# Shaping a nanobody against a cysteine-rich VLP protein

The starting design is a nanobody whose CDR loops rest on a largely helical, acid-rich face of the target, the cysteine-rich VLP from Bacillales. All structures and outcomes here come from computation, not measurement.

Target sequence: MTCKGCLETVHYTKEEVHALVEEQLLFEENLVDEATYQNRLDECEKCPHLQYETTCGFCGCFVAFRAKLADKECPSPENKRWYKKKGVT

Starting nanobody: QVQLQESGGGLVQAGGSLRLSCTASGRTDLTRYMGWFRQAPGKEREFVATVRWYDGRTDYADSVKGRFTISRDNAKNTVYLQMNSLKPEDTAVYYCAANLLFGSRSVSDVAYWGQGTQVTVSS

Predicted starting complex, target first:
Amino acid sequence: MTCKGCLETVHYTKEEVHALVEEQLLFEENLVDEATYQNRLDECEKCPHLQYETTCGFCGCFVAFRAKLADKECPSPENKRWYKKKGVT
Amino acid sequence: QVQLQESGGGLVQAGGSLRLSCTASGRTDLTRYMGWFRQAPGKEREFVATVRWYDGRTDYADSVKGRFTISRDNAKNTVYLQMNSLKPEDTAVYYCAANLLFGSRSVSDVAYWGQGTQVTVSS
């Protein structure tokens, strides 16, 4: 998923971003449990590179999407805030 | 697609207490934070308190800290604002507010608003 929150050409509301994320997650099988998801979101909330309250500045991905994926980690090149996990169904 | 309904407002004497309730319905799974803002006549809407839904972590405006307590009841999709030691300057319309993912003291970051409930504190 590419950046959808860029200021100059496309601007989605937070609710629209959530809807897009839910649609994309239908195609993903390896998701984290709720506790892990909430902890990852807490880390993104504290991150100075969170843009538009939806998008990680390092990867251009919606944090609500990436944080659900068990085989992904925080994309920060130096101070990763969260790491890969074993998925749940 | 979240509806918020406040209740519990009214008239109370200074020094008194009042408890506001806000019940969420619809896609309540969309909201990570719920809270309260208030707006006195002729003034801007201002942050009062918020609670993070999944673990209950709270934040309060300095003007109400120690006097107001926000809490939640997960089973009822309801947040409460217990207001103690009320002062005339607490007089305002109180609005329930919900944020999708991240908390903020900013009006512009609120995704859903209730209709408001009047609180009047008389001297």

Numbering is sequential along each chain, rather than following an antibody scheme. The binder's R32 (CDR1) and R52 (CDR2) form salt bridges with target D42 and E45, while its F102 (CDR3) lies against target L41, E45, L50, E53 and V63. Each candidate makes swaps in the incumbent, the best design so far, and is compared with it.

## Candidate 1

What does F102K/D109N do in CDR3?

Prediction: The ranking is essentially unchanged, and the starting design stays. Lysine keeps contact with target E45 and E53 but gives up L41, L50 and V63. Asparagine removes both a salt bridge to target K14 and a like charge near E53. The pose shifts, and binder L101 reaches target L41 and L50, perhaps compensating.

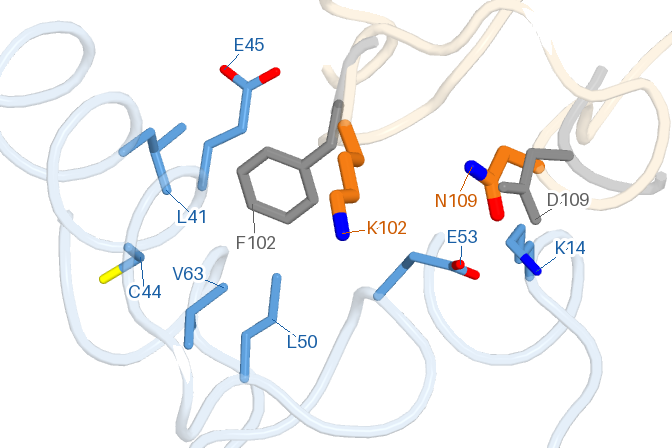
F102K/D109N near target K14, L41, E45 and E53, with old side chains gray, new ones orange and target residues blue. Throughout, dashed lines are the polar contacts of just the one model drawn; only those that persist from model to model count as bonds in the text.

## Candidate 2

How does Y54H/Y112R, in CDR2 and CDR3, fare?

Prediction: The modelled interface improves, and both swaps carry forward. Histidine preserves tyrosine's contact with target Q38 and hydrogen bond to D42. Arginine replaces a hydrogen bond to target E15 with a salt bridge, a plausible gain, though neither swap is tried alone.

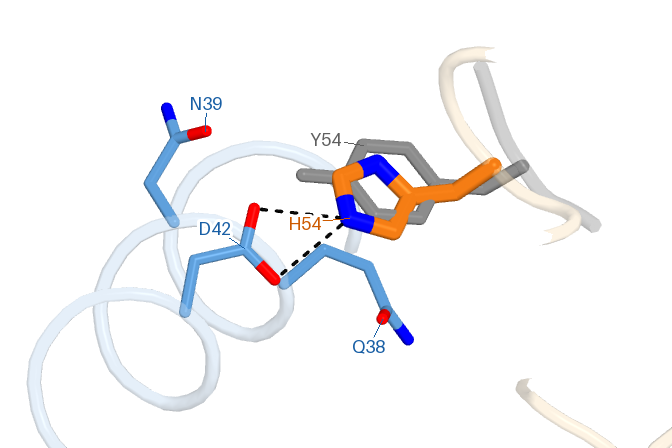
Y54H beside target Q38, N39 and D42.

## Candidate 3

What follows from L100T in CDR3?

Prediction: Predicted affinity increases, making this the incumbent. Leucine lies against target K14 and E15; the smaller, branched threonine meets H18 and may fit better. In CDR1, D29 moves from target E22 toward E34, Y37 and Q38, while binder R27 loses its E22 salt bridge.

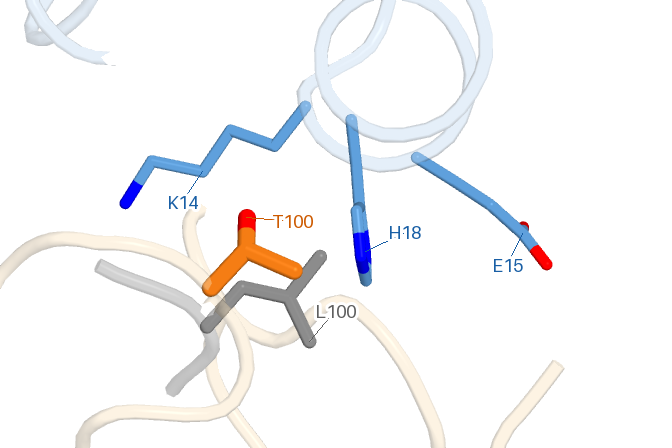
L100T among target K14, E15 and H18.

## Candidate 4

And L101N, next door?

Prediction: This is expected to be a much weaker binder and is dropped. Leucine touches target A64, whereas asparagine meets K14. The pose shifts, and binder D29 loses target Y37 and Q38. A nonpolar side chain here may help seat the loop.

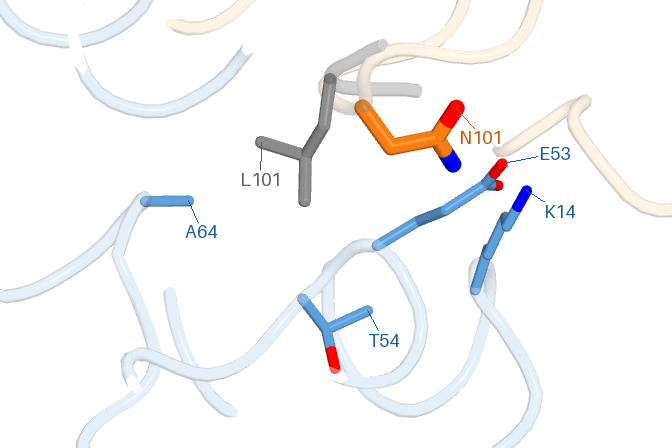
L101N with target K14, E53, T54 and A64.

## Candidate 5

What comes of T31G/T100S, in CDR1 and CDR3?

Prediction: The candidate ranks far lower. Binder T31 grazes target H18 and T100 rests against it, but neither replacement holds a steady contact. Trimming both may leave H18 poorly supported, and glycine may loosen CDR1.

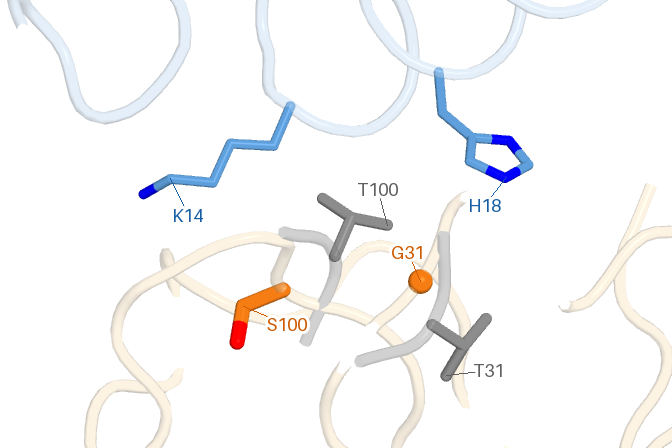
T31G/T100S near target K14 and H18.

## Candidate 6

How does D55I/N99F, in CDR2 and CDR3, compare?

Prediction: The modelled interface deteriorates sharply, with no reliable pose. Isoleucine removes a like charge near target D42, and phenylalanine replaces a residue with no steady target contact. Those contacts do not explain the result.

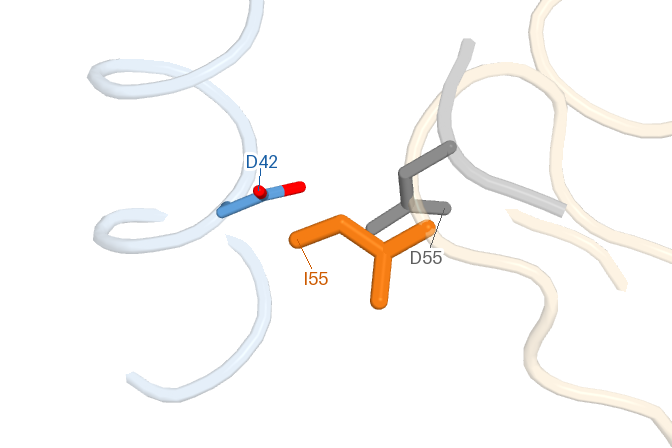
D55I beside target D42.

## Candidate 7

What about D29S/G103H, in CDR1 and CDR3?

Prediction: This is expected to be a stronger binder and becomes the incumbent. Aspartate forms a salt bridge with target K68 but sits near acidic E34. Serine gives up the bridge and hydrogen-bonds to E34, plausibly relieving repulsion. Histidine keeps glycine's backbone bond to target E45. Binder N99 and T100 also gain hydrogen bonds to target K14 and H18, respectively. The credit cannot be divided between the swaps.

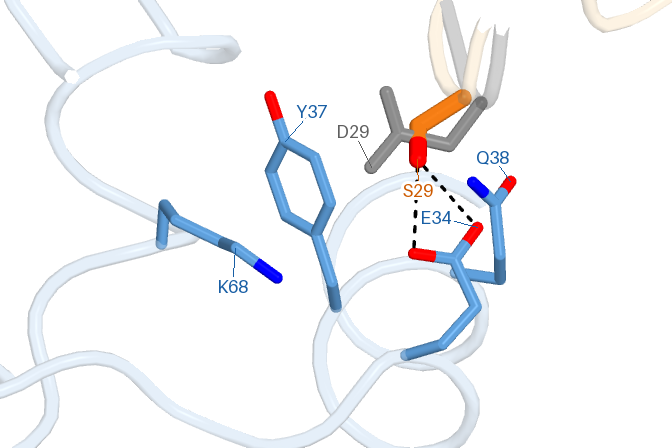
D29S with target E34, Y37, Q38 and K68.

## Candidate 8

What does L30Y/R32K do in CDR1?

Prediction: Predicted affinity decreases steeply, and no dependable pose emerges. In the incumbent, L30 nestles among target H18, V21, Y37 and A64, where tyrosine may be too large. Lysine may not reproduce arginine's bonds to target Q38, D42 and E45.

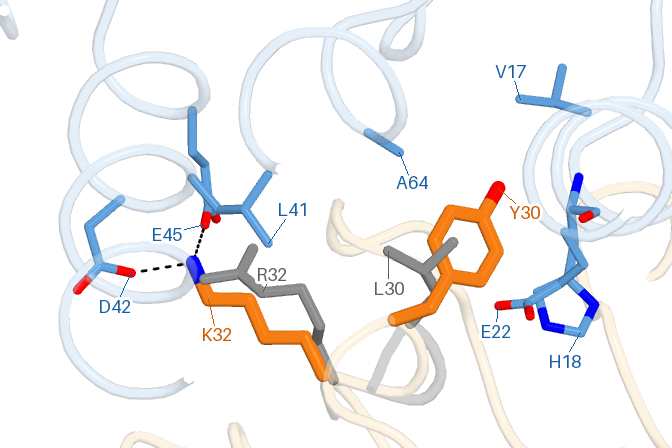
L30Y/R32K near target H18, D42, E45 and A64.

## Candidate 9

How does R52K/H54Y in CDR2 fare?

Prediction: It ranks far lower. Arginine bridges target D42 and E45, but lysine reaches only D42. Tyrosine trades histidine's D42 hydrogen bond for one to target E34. Both swaps thus loosen the hold on the D42/E45 patch, a likely cause.

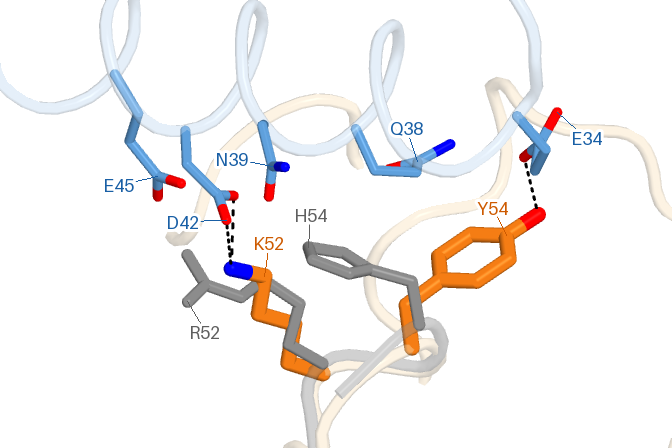
R52K/H54Y with target E34, Q38, D42 and E45.

## Candidate 10

What follows from S29G/L101N, in CDR1 and CDR3?

Prediction: The modelled interface deteriorates markedly. Glycine retains the backbone bond to target Q38 but loses E34 and Y37. Asparagine gives up leucine's contact with target K14 and only brushes E53 and A64. L101N is costly alone, so glycine's share is unclear.

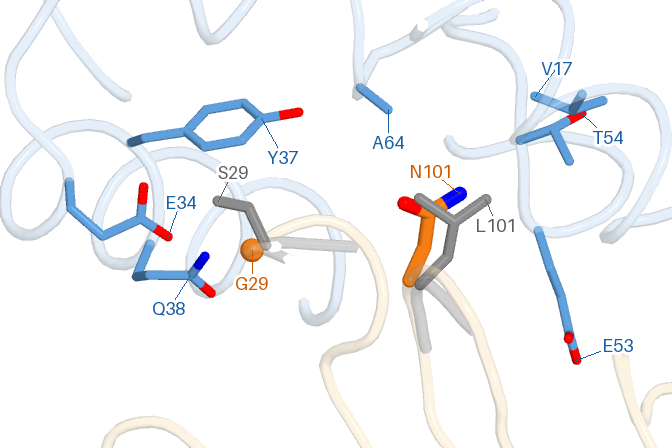
S29G/L101N near target E34, Y37, Q38 and A64.

## Candidate 11

And N99Y/A111Y in CDR3?

Prediction: Predicted affinity decreases. Y111 settles against target E15, which alanine only skims, and H18. However, Y99 loses asparagine's hydrogen bond to target K14, and binder L101 and F102 also lose K14. The added packing apparently fails to compensate.

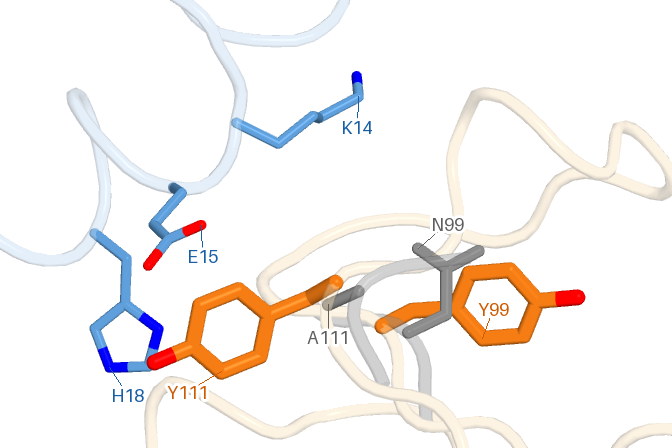
N99Y/A111Y around target K14, E15 and H18.

## Candidate 12

What comes of S29N/R32K in CDR1?

Prediction: This is expected to be a far weaker binder, with no trustworthy pose. The swaps replace serine's hydrogen bond partner role at target E34 and the arginine bridging D42 and E45. R32K also features in candidate 8, which casts suspicion on it without isolating it.

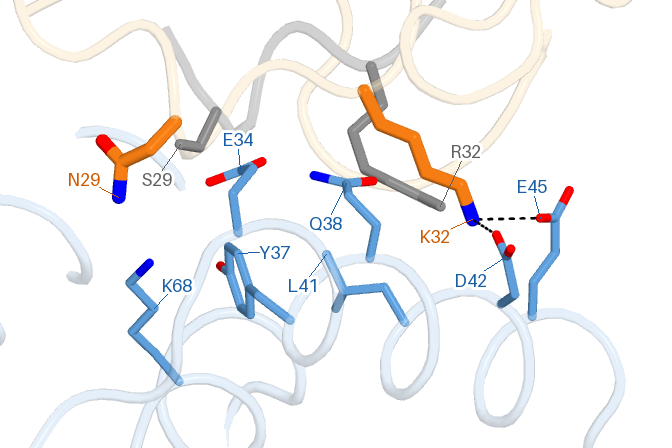
S29N/R32K with target E34, Q38, D42 and E45.

## Candidate 13

What does D109S do in CDR3?

Prediction: Predicted affinity holds about level, and the incumbent stays. Aspartate touches target K14 but lies near acidic E53; serine only grazes the area. Lost contact and relieved repulsion may cancel, or both may be minor.

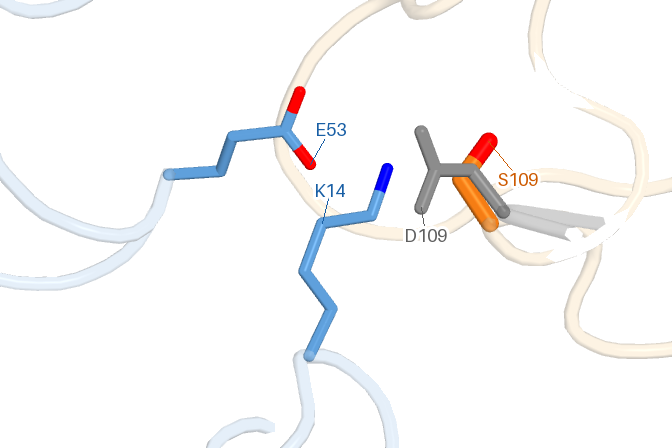
D109S near target K14 and E53.

## Candidate 14

How does R52G in CDR2 compare?

Prediction: The modelled interface deteriorates greatly. Glycine loses the salt bridges to target D42 and E45, and a new bridge from binder R57 to E45 does not rescue the design. This lone swap supports R52 as an anchor.

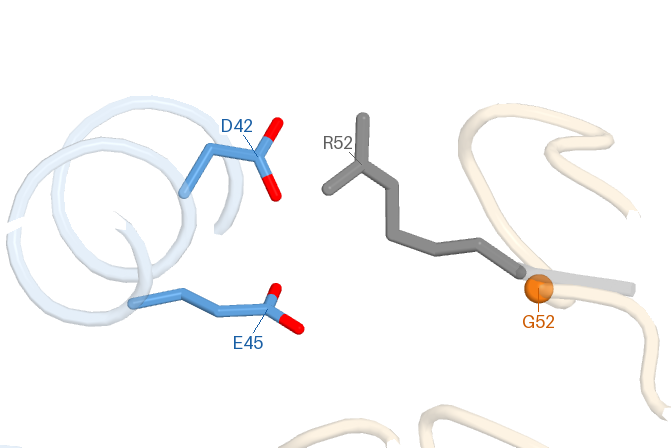
R52G opposite target D42 and E45.

## Candidate 15

What about T100E/F102N in CDR3?

Prediction: The candidate ranks lower. Glutamate keeps threonine's hydrogen bond to target H18 but loses K14 and E15. Of phenylalanine's broad footprint, asparagine retains only target E45. Reduced packing at either position could be responsible.

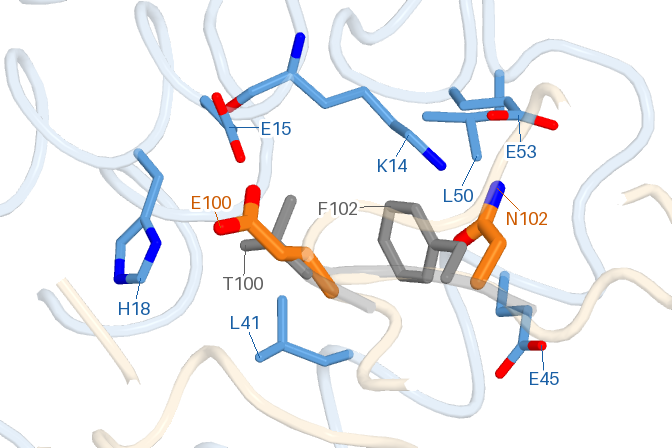
T100E/F102N among target K14, H18, L41, E45 and L50.

## Candidate 16

What follows from Y33N/D109S, in CDR1 and CDR3?

Prediction: Predicted affinity decreases sharply. Tyrosine lies against target E45 and hydrogen-bonds to it, while the shorter asparagine makes no steady contact. Serine again only skims target K14 and E53. Since D109S alone is neutral, Y33N is the likely cause.

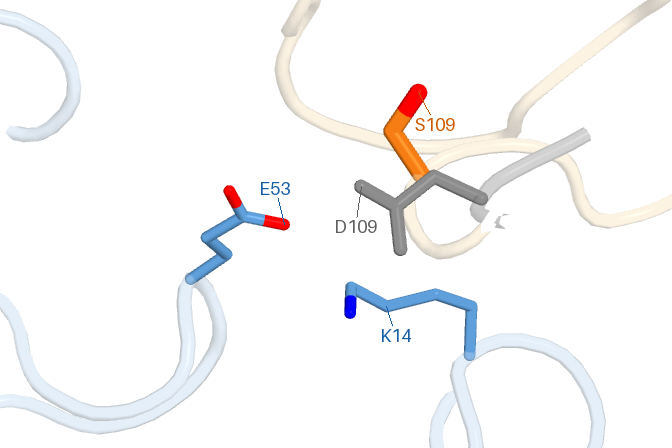
D109S beside target K14 and E53.

## Candidate 17

How does Y33D/N99R, in CDR1 and CDR3, fare?

Prediction: It ranks far lower and finds no convincing pose. Aspartate replaces the tyrosine bonded to acidic target E45, and arginine replaces the asparagine bonded to basic K14. Either could introduce charge repulsion.

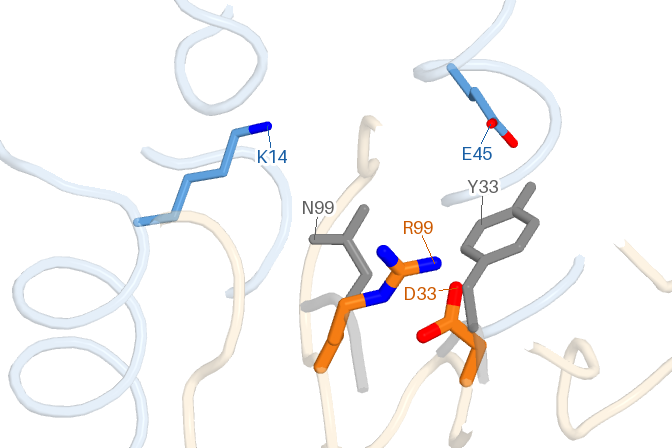
Y33D/N99R with target K14 and E45.

## Candidate 18

What does T100I/A111T do in CDR3?

Prediction: The modelled interface is about as good, and the incumbent stays. Isoleucine loses the hydrogen bond to target H18 but still lies against K14, E15 and H18. T111 touches target K14, whereas alanine grazes E15. The branched shape at position 100 may matter more than its hydroxyl.

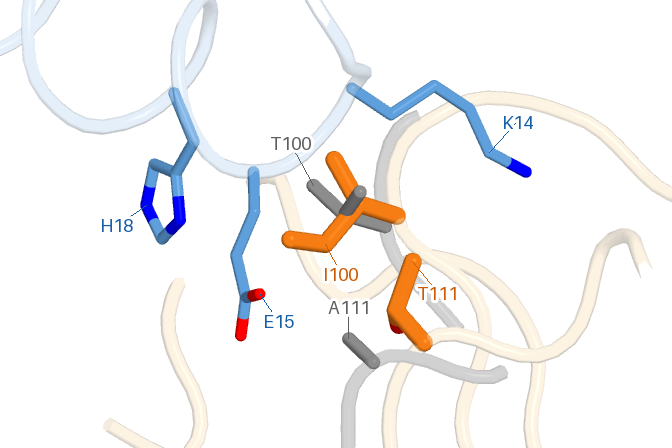
T100I/A111T near target K14, E15 and H18.

## What this target wants

The best design is candidate 7, carrying D29S/Y54H/L100T/G103H/Y112R. It ranks far higher than the start, and its interface is predicted with confidence.

Final nanobody: QVQLQESGGGLVQAGGSLRLSCTASGRTSLTRYMGWFRQAPGKEREFVATVRWHDGRTDYADSVKGRFTISRDNAKNTVYLQMNSLKPEDTAVYYCAANTLFHSRSVSDVARWGQGTQVTVSS

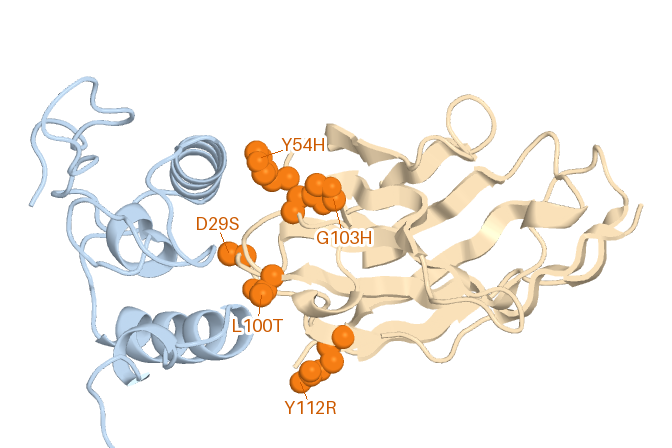
The final complex, target pale blue and binder pale orange, with side chains that differ from the start as orange spheres.

The predictions favor surrounding the target's acidic D42/E45 patch with arginines at binder positions 32 and 52, tyrosine at 33 and a hydrogen-bonding histidine at 54. R52 has the most direct support, since the others change only in pairs.

Elsewhere they favor a small, neutral hydrogen-bonder at binder position 29 facing target E34, leucines at 30 and 101, asparagine at 99 toward target K14, and a branched threonine or isoleucine at 100 against target H18. Binder F102 covers the target's L41/L50/V63 patch, although one lysine-containing candidate holds level. Position 109 tolerates change, and R112's salt bridge is absent from the final model.

The predictions argue against removing R52, shortening Y33 or putting asparagine at 101. With less certainty, they also disfavor lysine in place of either central arginine, and bulky residues at 30 or 99.